The target is an antibiotic biosynthesis monooxygenase from Thermoleophilia. Its binding site spans helices, strands and loops, with a largely hydrophobic surface and some charged side chains.

Target sequence: MAETVVVAVFNTKEGKEEALAEGLRNATEQTHKEEGCLLYALHRDVQEPTRFALIERWRSREDLDAHLQQPYITALGEIAGEILADPPQVHIMEPAPAGDAAKGALSGS

Starting nanobody (VHH): QVQLVESGGGLVQAGGSLRLSCAASGSIGIILSMGWYRQAPGKERELVAAIYIGNYIKYADSVKGRFTISRDNAKNTVYLQMNSLKPEDTAVYYCNFQAVVDVGGRDREYDYWGKGTPVTVSS

In silico complex, binder last:
């Protein structure tokens, strides 16, 4: 019913940056095919090469849960221990609109 | 209301194996992590193994290669396969789930704990 926003931050072990980048690019391509995915945007930190972030919008919490069970997501998780220095920092969020509606939303209203 | 039900503990000889399970009852929203902690007498509770959202798995150094954590998403159940048990593994093992639950239109994070299941490894 209500959209769900996710901010996920990943920190790789030194030297594993391109391995995560490739894994996340593949996951991104598959995720964009999911009907419930409204946004799935991969970012790299400009100052810390080991840090990546995903900014996501999902049609519902149910759709997010279905996404987390997809084979390409679970497969990425299986290799995460070799790539990541720490557990992913995942924040499940709801919009808290303020200011100009167009500038305050991840997508136009 | 979420309740965690643990099973599989007991007495085993060194070198043996046990498999713990922990099932969550009730509606539990989005699971951020699920895992196992243990506490030996006179010691602080310590992480044994956890599966985080996105399927990142972490093990304590003392159990790597001997213990395997897994989950069954359809049953909201986490398992701990404990092989090559040592007397040092003797402890009460606690299941832990962290989840985000919609309460009254707002998301709230909850930290759920089982009552614990004793594991005794005899030499």
């Amino acid at each position: 019913m209500a959209e769900t926003v996710v901010v996920a931050v990943f920190n790789t072990k030194e030297g594993k940056e391109e391995a995560l980048a490739e894994g996340l690019r593949n996951a991104t391509e598959q995720t964009h095919k999911e009907e419930g995915c409204l946004l799935y945007a991969l970012h790299r930190d400009v100052q810390e090469p080991t840090r990546f972030a995903l900014i996501e919008r999902w049609r519902s919490r149910e759709d997010l849960d279905a996404h987390l069970q997809q084979p390409y997501i679970t497969a990425l998780g299986e290799i995460a221990g070799e790539i990541l220095a720490d557990p992913p920092q995942v924040h499940i969020m709801e919009p808290a609109p303020a200011g100009d509606a167009a500038k305050g939303a991840l997508s136009g209203s | 209301q979420v309740q965690l039900v643990e099973s599989g503990g007991g007495l085993v000889q060194a070198g043996g194996s046990l498999r713990l399970s922990c099932a969550a009852s009730g509606s539990i929203g989005i699971i951020l992590s699920m895992g196992w902690y243990r506490q030996a007498p006179g010691k602080e509770r310590e992480l044994v193994a956890a599966i985080y959202i996105g399927n990142y798995i972490k093990y304590a150094d003392s159990v790597k290669g001997r213990f395997t954590i897994s989950r069954d998403n359809a049953k909201n159940t986490v398992y701990l396969q404990m092989n090559s048990l040592k007397p040092e593994d003797t402890a009460v093992y606690y299941c832990n789930f962290q989840a985000v639950v919609d309460v009254g239109g707002r998301d709230r994070e909850y930290d759920y704990w089982g009552k614990g299941t004793p594991v005794t490894v005899s030499s």

Residues are numbered sequentially along each chain, without an antibody numbering scheme. All structures and binding effects here are computed, and none is measured. Each round makes swaps in the binder's parent sequence, the best design so far.

## Round 1

What happens with I30L, Y56M, D102S and D107E? Binder I30 touches target R61 and I92, while binder Y56 rests on target A80, L84 and the D86–P88 loop. Binder D102 grazes target R61, with which binder D107 forms a salt bridge.

Result: Predicted binding is weaker, with no reliable pose. Losing the tyrosine ring may contribute.

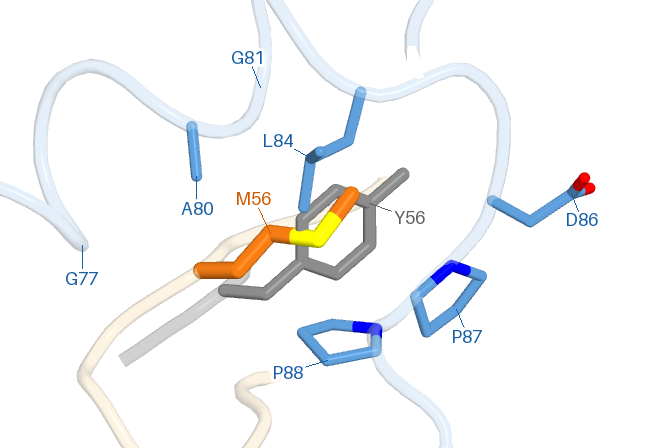
Y56M beside target A80, L84 and P87, with the old side chain gray, the new one orange and target residues blue. Here and below, any dashes link polar atoms that lie close in one sampled model; some don't hold up in repeat predictions, and the text doesn't count them.

## Round 2

Do A99V and G104D matter, given that neither CDR3 position steadily touches the target?

Result: The pair is predicted to be harmless but no better, so the parent sequence stays. Neither new residue makes steady contact. Elsewhere, binder Y56 reaches target G81, binder N73 hydrogen-bonds to target Q69, and binder D107 no longer sits near the like charge of target E94.

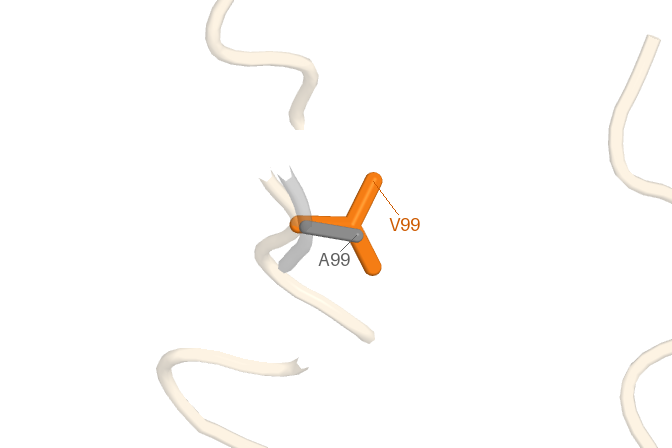
A99V, with no target residue close enough to draw.

## Round 3

Binder L32 brushes target I92, and binder G54 skims target I73 and G77. What do L32M and G54L do?

Result: They are predicted to stabilize the complex, and both enter the parent sequence. Binder M32 settles against target V90 and I92, and binder L54 against target F10 and P88. Together they probably bury more hydrophobic surface.

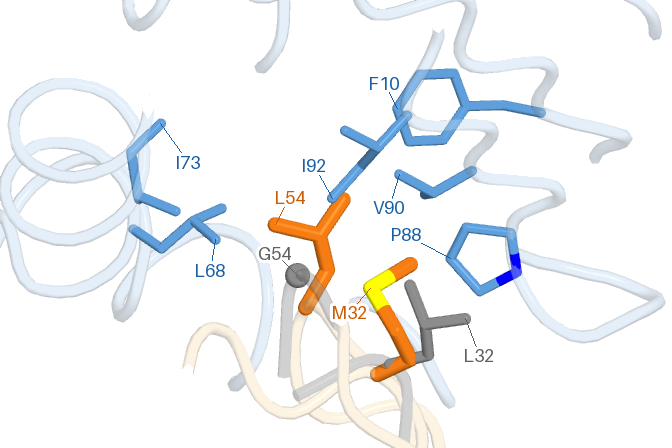
G54L and L32M near target F10, P88, V90 and I92.

## Round 4

How do Y56R, V100Y, G105L and R106K fare? Binder Y56 covers the target's proline loop, binder V100 touches target I92, and binder R106 pairs with target E94. Binder G105 has no steady partner.

Result: Predicted binding is far weaker, and no dependable pose emerges. Arginine may suit the mostly nonpolar patch poorly, though any of these swaps could contribute.

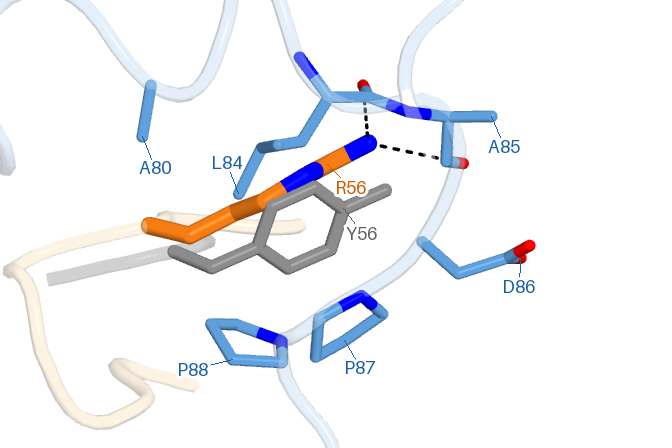
Y56R beside target A80, L84 and D86.

## Round 5

What if M32W and Y56H replace the methionine on target V90 and I92 and the tyrosine on the target loop?

Result: The pair is predicted to be very harmful, leaving the pose uncertain. Tryptophan may crowd the strand, while histidine offers a smaller, more polar ring.

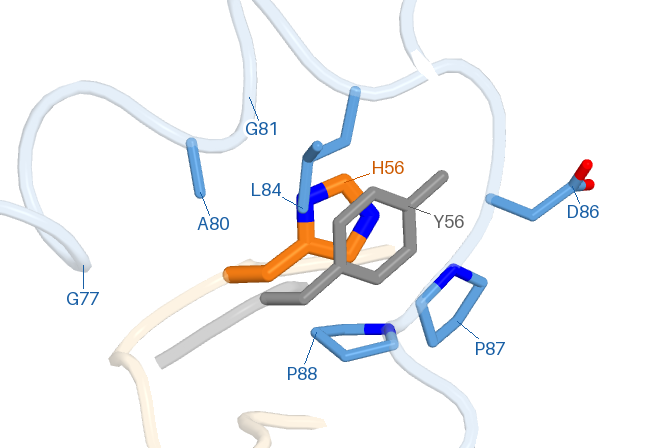
Y56H near target A80, P87 and P88.

## Round 6

What follows from G29P, I53T, Y56W and D102G? Binder G29 and D102 graze target R61, binder I53 meets target L68 and V90, and binder Y56 lies along the target loop.

Result: The swaps are predicted to destabilize the complex greatly, and no clear pose forms. Threonine may weaken hydrophobic packing, tryptophan may be too bulky, or proline may distort CDR1.

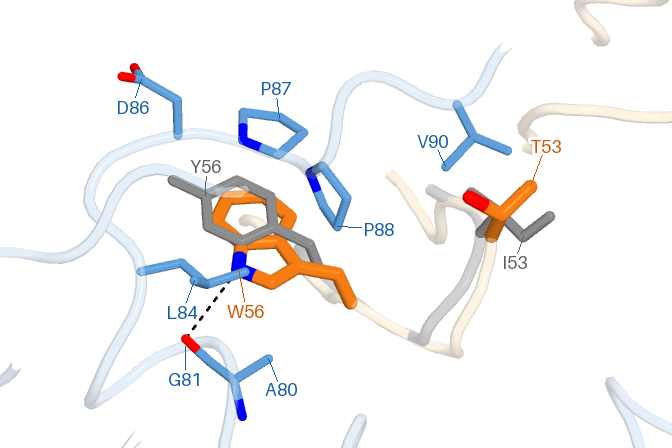
Y56W and I53T near target A80, P88 and V90.

## Round 7

What about G29I, M32L, L54F and G104D? Binder G29 skims target R61, binder M32 contacts target V90 and I92, and binder L54 contacts target F10 and P88. Binder G104 lacks steady contact.

Result: Predicted binding weakens. Binder I29 leans on target R61 and binder F54 adds target L68, I73 and V90, but binder L32 loses target V90. The broader contact does not explain the decline, though larger side chains may fit less comfortably.

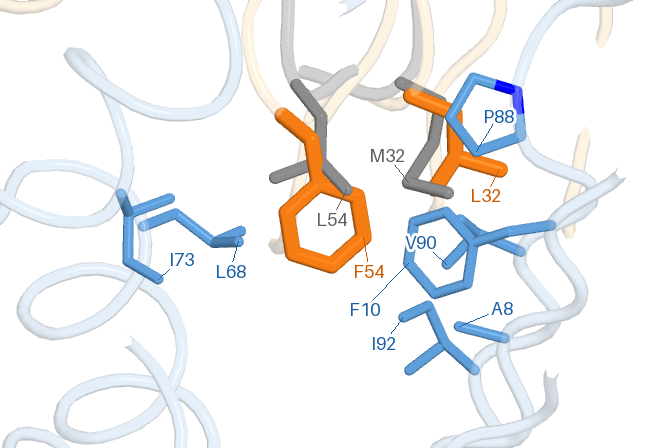
L54F and M32L among target F10, L68, V90 and I92.

## Round 8

Binder L54 sits against target F10 and P88, and binder D107 pairs with target R61. How do L54V and D107K compare?

Result: Predicted binding is much weaker, without a trustworthy pose. Lysine probably repels the arginine that aspartate attracts, and valine has less reach than leucine.

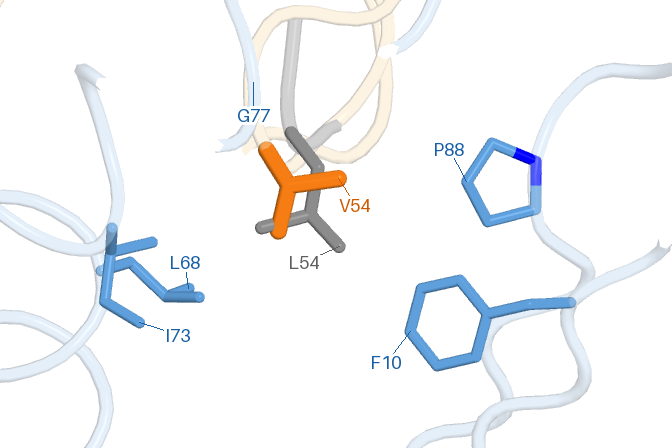
L54V near target F10, I73 and P88.

## Round 9

What do Y56G and D107R do, replacing the ring on the target loop and the acid paired with target R61?

Result: They are predicted to be highly harmful, and the binder cannot be placed confidently. Lost packing and repulsion between arginines are both plausible causes.

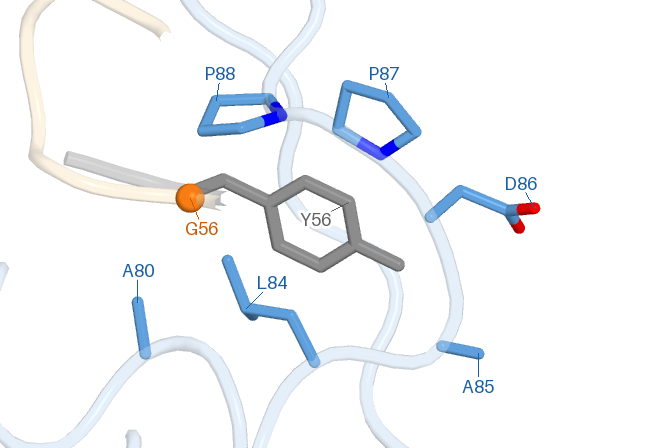
Y56G, laid onto the earlier design's pose, beside target A80, L84 and P87.

## Round 10

Binder I30 touches target R61, L64 and I92, while binder I53 touches target L68 and V90. What comes of I30H and I53L?

Result: The pair is predicted to destabilize the complex severely. Binder H30 hydrogen-bonds to target D65 but loses target R61, and binder L53 loses target L68. The polar bond apparently cannot make up for the isoleucines' packing.

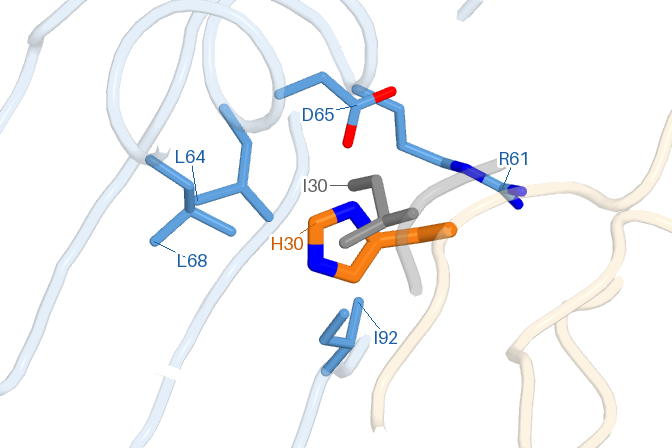
I30H among target R61, L64, D65 and I92.

## Round 11

How does the complex respond to Y56T and D107K, at the binder's contacts with the target loop and target R61?

Result: Predicted binding falls sharply, with no settled pose. Threonine probably covers too little of the loop, and lysine would again face a like charge.

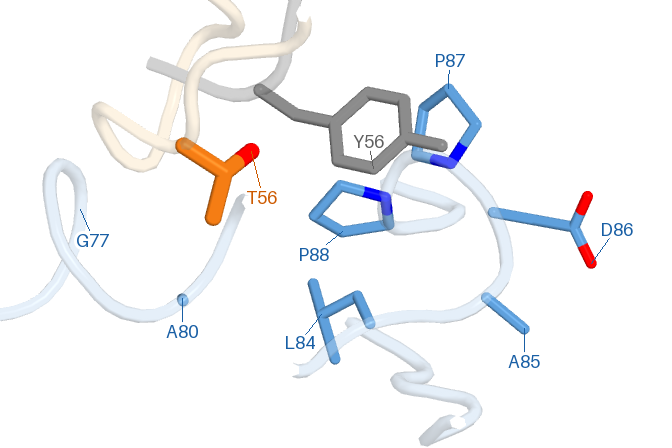
Y56T beside target A80, L84 and P88.

## Round 12

Do G29A, M34V, A99V and E109Q change anything? Binder G29 grazes target R61, and the others have no steady target contact.

Result: The set is predicted to be helpful and joins the parent sequence. Binder A29 now rests against target R61, while the others still lack contacts. That packing or a change in loop shape could be responsible, but no swap is isolated.

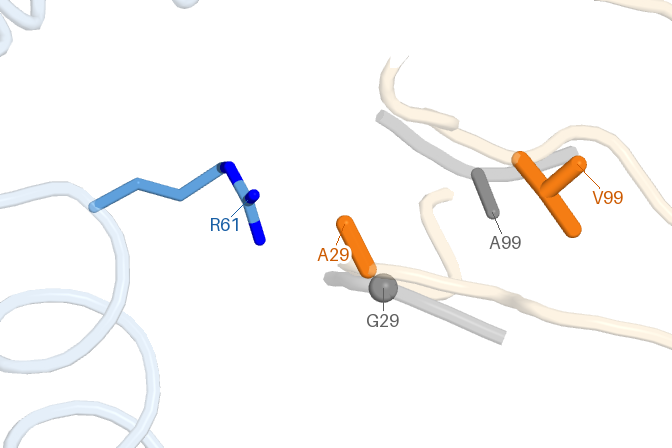
G29A and A99V, with target R61.

## Round 13

What happens with L54F, N55Q, Y56L and R106H? Binder L54 meets target F10 and P88, and binder N55 meets target G77. Binder Y56 spans target A80, G81 and the loop, while binder R106 forms a salt bridge with target E94.

Result: Weaker binding is predicted. Binder F54 adds target L68 and I73, and binder Q55 shifts to target T74. Binder L56 keeps only target A80 and P87, and binder H106 trades the salt bridge for packing and a hydrogen bond. These losses may outweigh the gains.

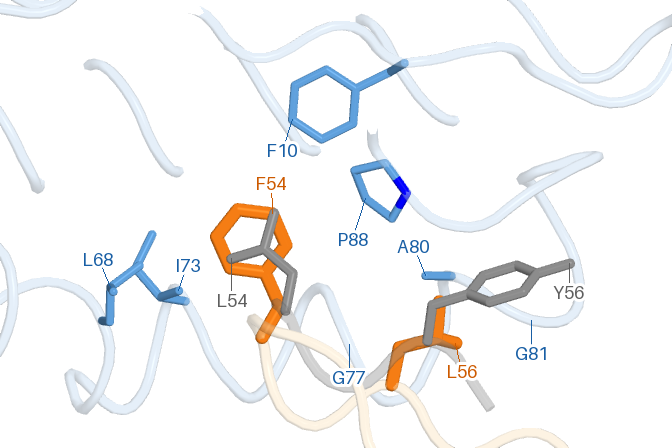
Y56L and L54F near target F10, L68, A80 and P88.

## Round 14

How do Y52F, I53H, Y56S and D107S fare? In order, the old residues contact target P87, target L68 and V90, the target loop, and target R61.

Result: The combination is predicted to be very harmful, and its pose is unresolved. It probably sacrifices both hydrophobic packing and charge pairing.

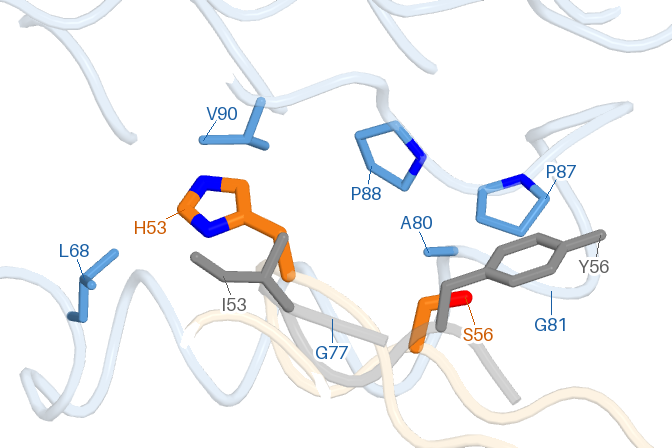
Y56S and I53H near target L68, P87 and V90.

## Round 15

What about I30G, N55T, V100L and D102I? Binder I30 lies against target R61, L64 and I92, and binder N55 against target G77. Binder V100 and D102 only brush target I92 and R61, respectively.

Result: Far weaker binding is predicted, with no reliable placement. Removing the well-packed isoleucine is a reasonable but unproven explanation.

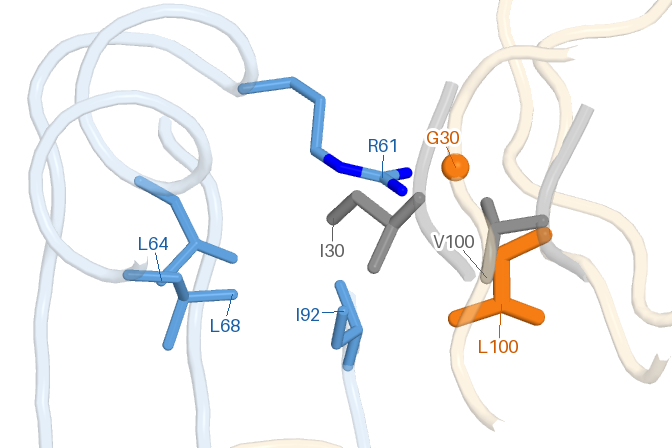
I30G and V100L near target R61, L64 and I92.

## Round 16

Binder N55 touches target G77, while binder G104 has no steady partner. What do N55G and G104D do?

Result: Predicted binding is about the same, and the parent sequence is kept. Binder G55 only grazes target G77 and binder D104 makes no lasting contact, suggesting that the asparagine is dispensable.

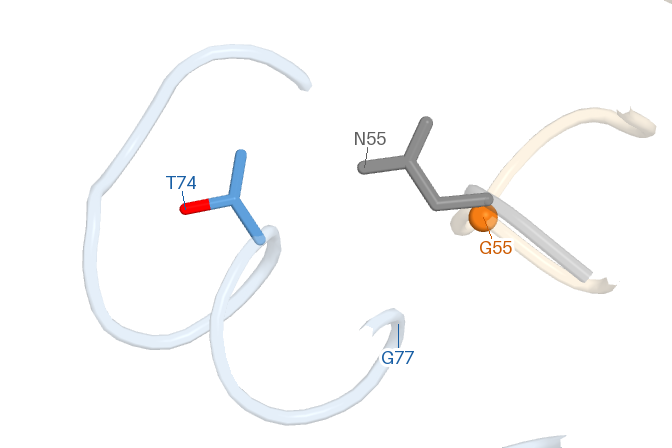
N55G beside target T74 and G77.

## Round 17

What if N55G, at the contact with target G77, comes with Q98D, at a position without steady target contact?

Result: This pair is predicted to stabilize the complex and is carried forward. Binder G55 skims target G77 and binder D98 finds no steady partner, so contacts do not explain the gain. Comparison with round 16 hints at Q98D, though it is never tested alone.

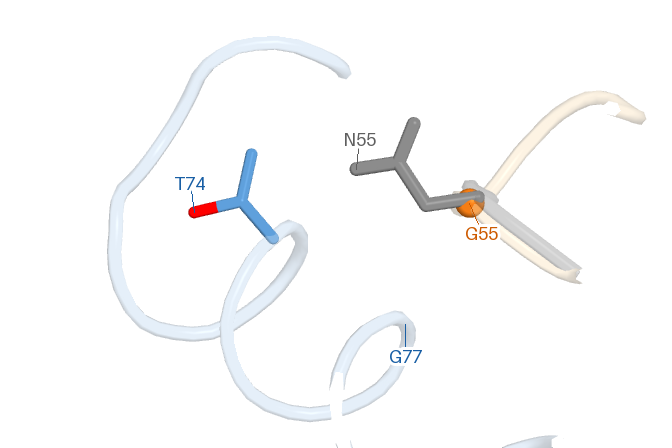
N55G near target T74 and G77.

## What the target wants

The best design carries G29A, L32M, M34V, G54L, N55G, Q98D, A99V and E109Q. Its predicted binding is far stronger than the starting design's, with moderate confidence in the modelled interface.

Final sequence: QVQLVESGGGLVQAGGSLRLSCAASGSIAIIMSVGWYRQAPGKERELVAAIYILGYIKYADSVKGRFTISRDNAKNTVYLQMNSLKPEDTAVYYCNFDVVVDVGGRDRQYDYWGKGTPVTVSS

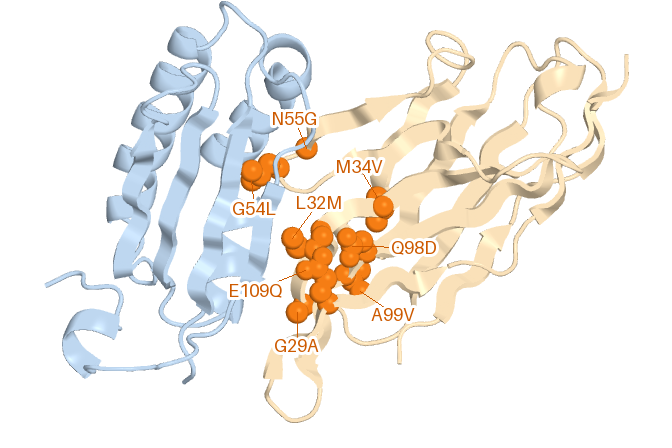
The final complex, with the target pale blue, the binder pale orange and side chains that differ from the start as orange spheres.

The predictions favor medium-sized hydrophobic side chains across the target's helices and strands. Binder I30 covers target R61, L64 and L68, and binder M32 covers target V90 and I92, with binder V100 alongside. Binder I53 fits target L68 and V90, and binder L54 fits target F10 and P88.

They also favor tyrosines at binder positions 52 and 56 against the target's proline loop, and opposite charges in CDR3: binder D107 for target R61 and binder R106 for target E94.

The predictions argue against replacing binder Y56, putting positive charge at binder position 107, making binder position 30 or 53 polar, or adding aromatic bulk at binder position 32 or 54. Each of these cautions is inferred from swaps made in combination.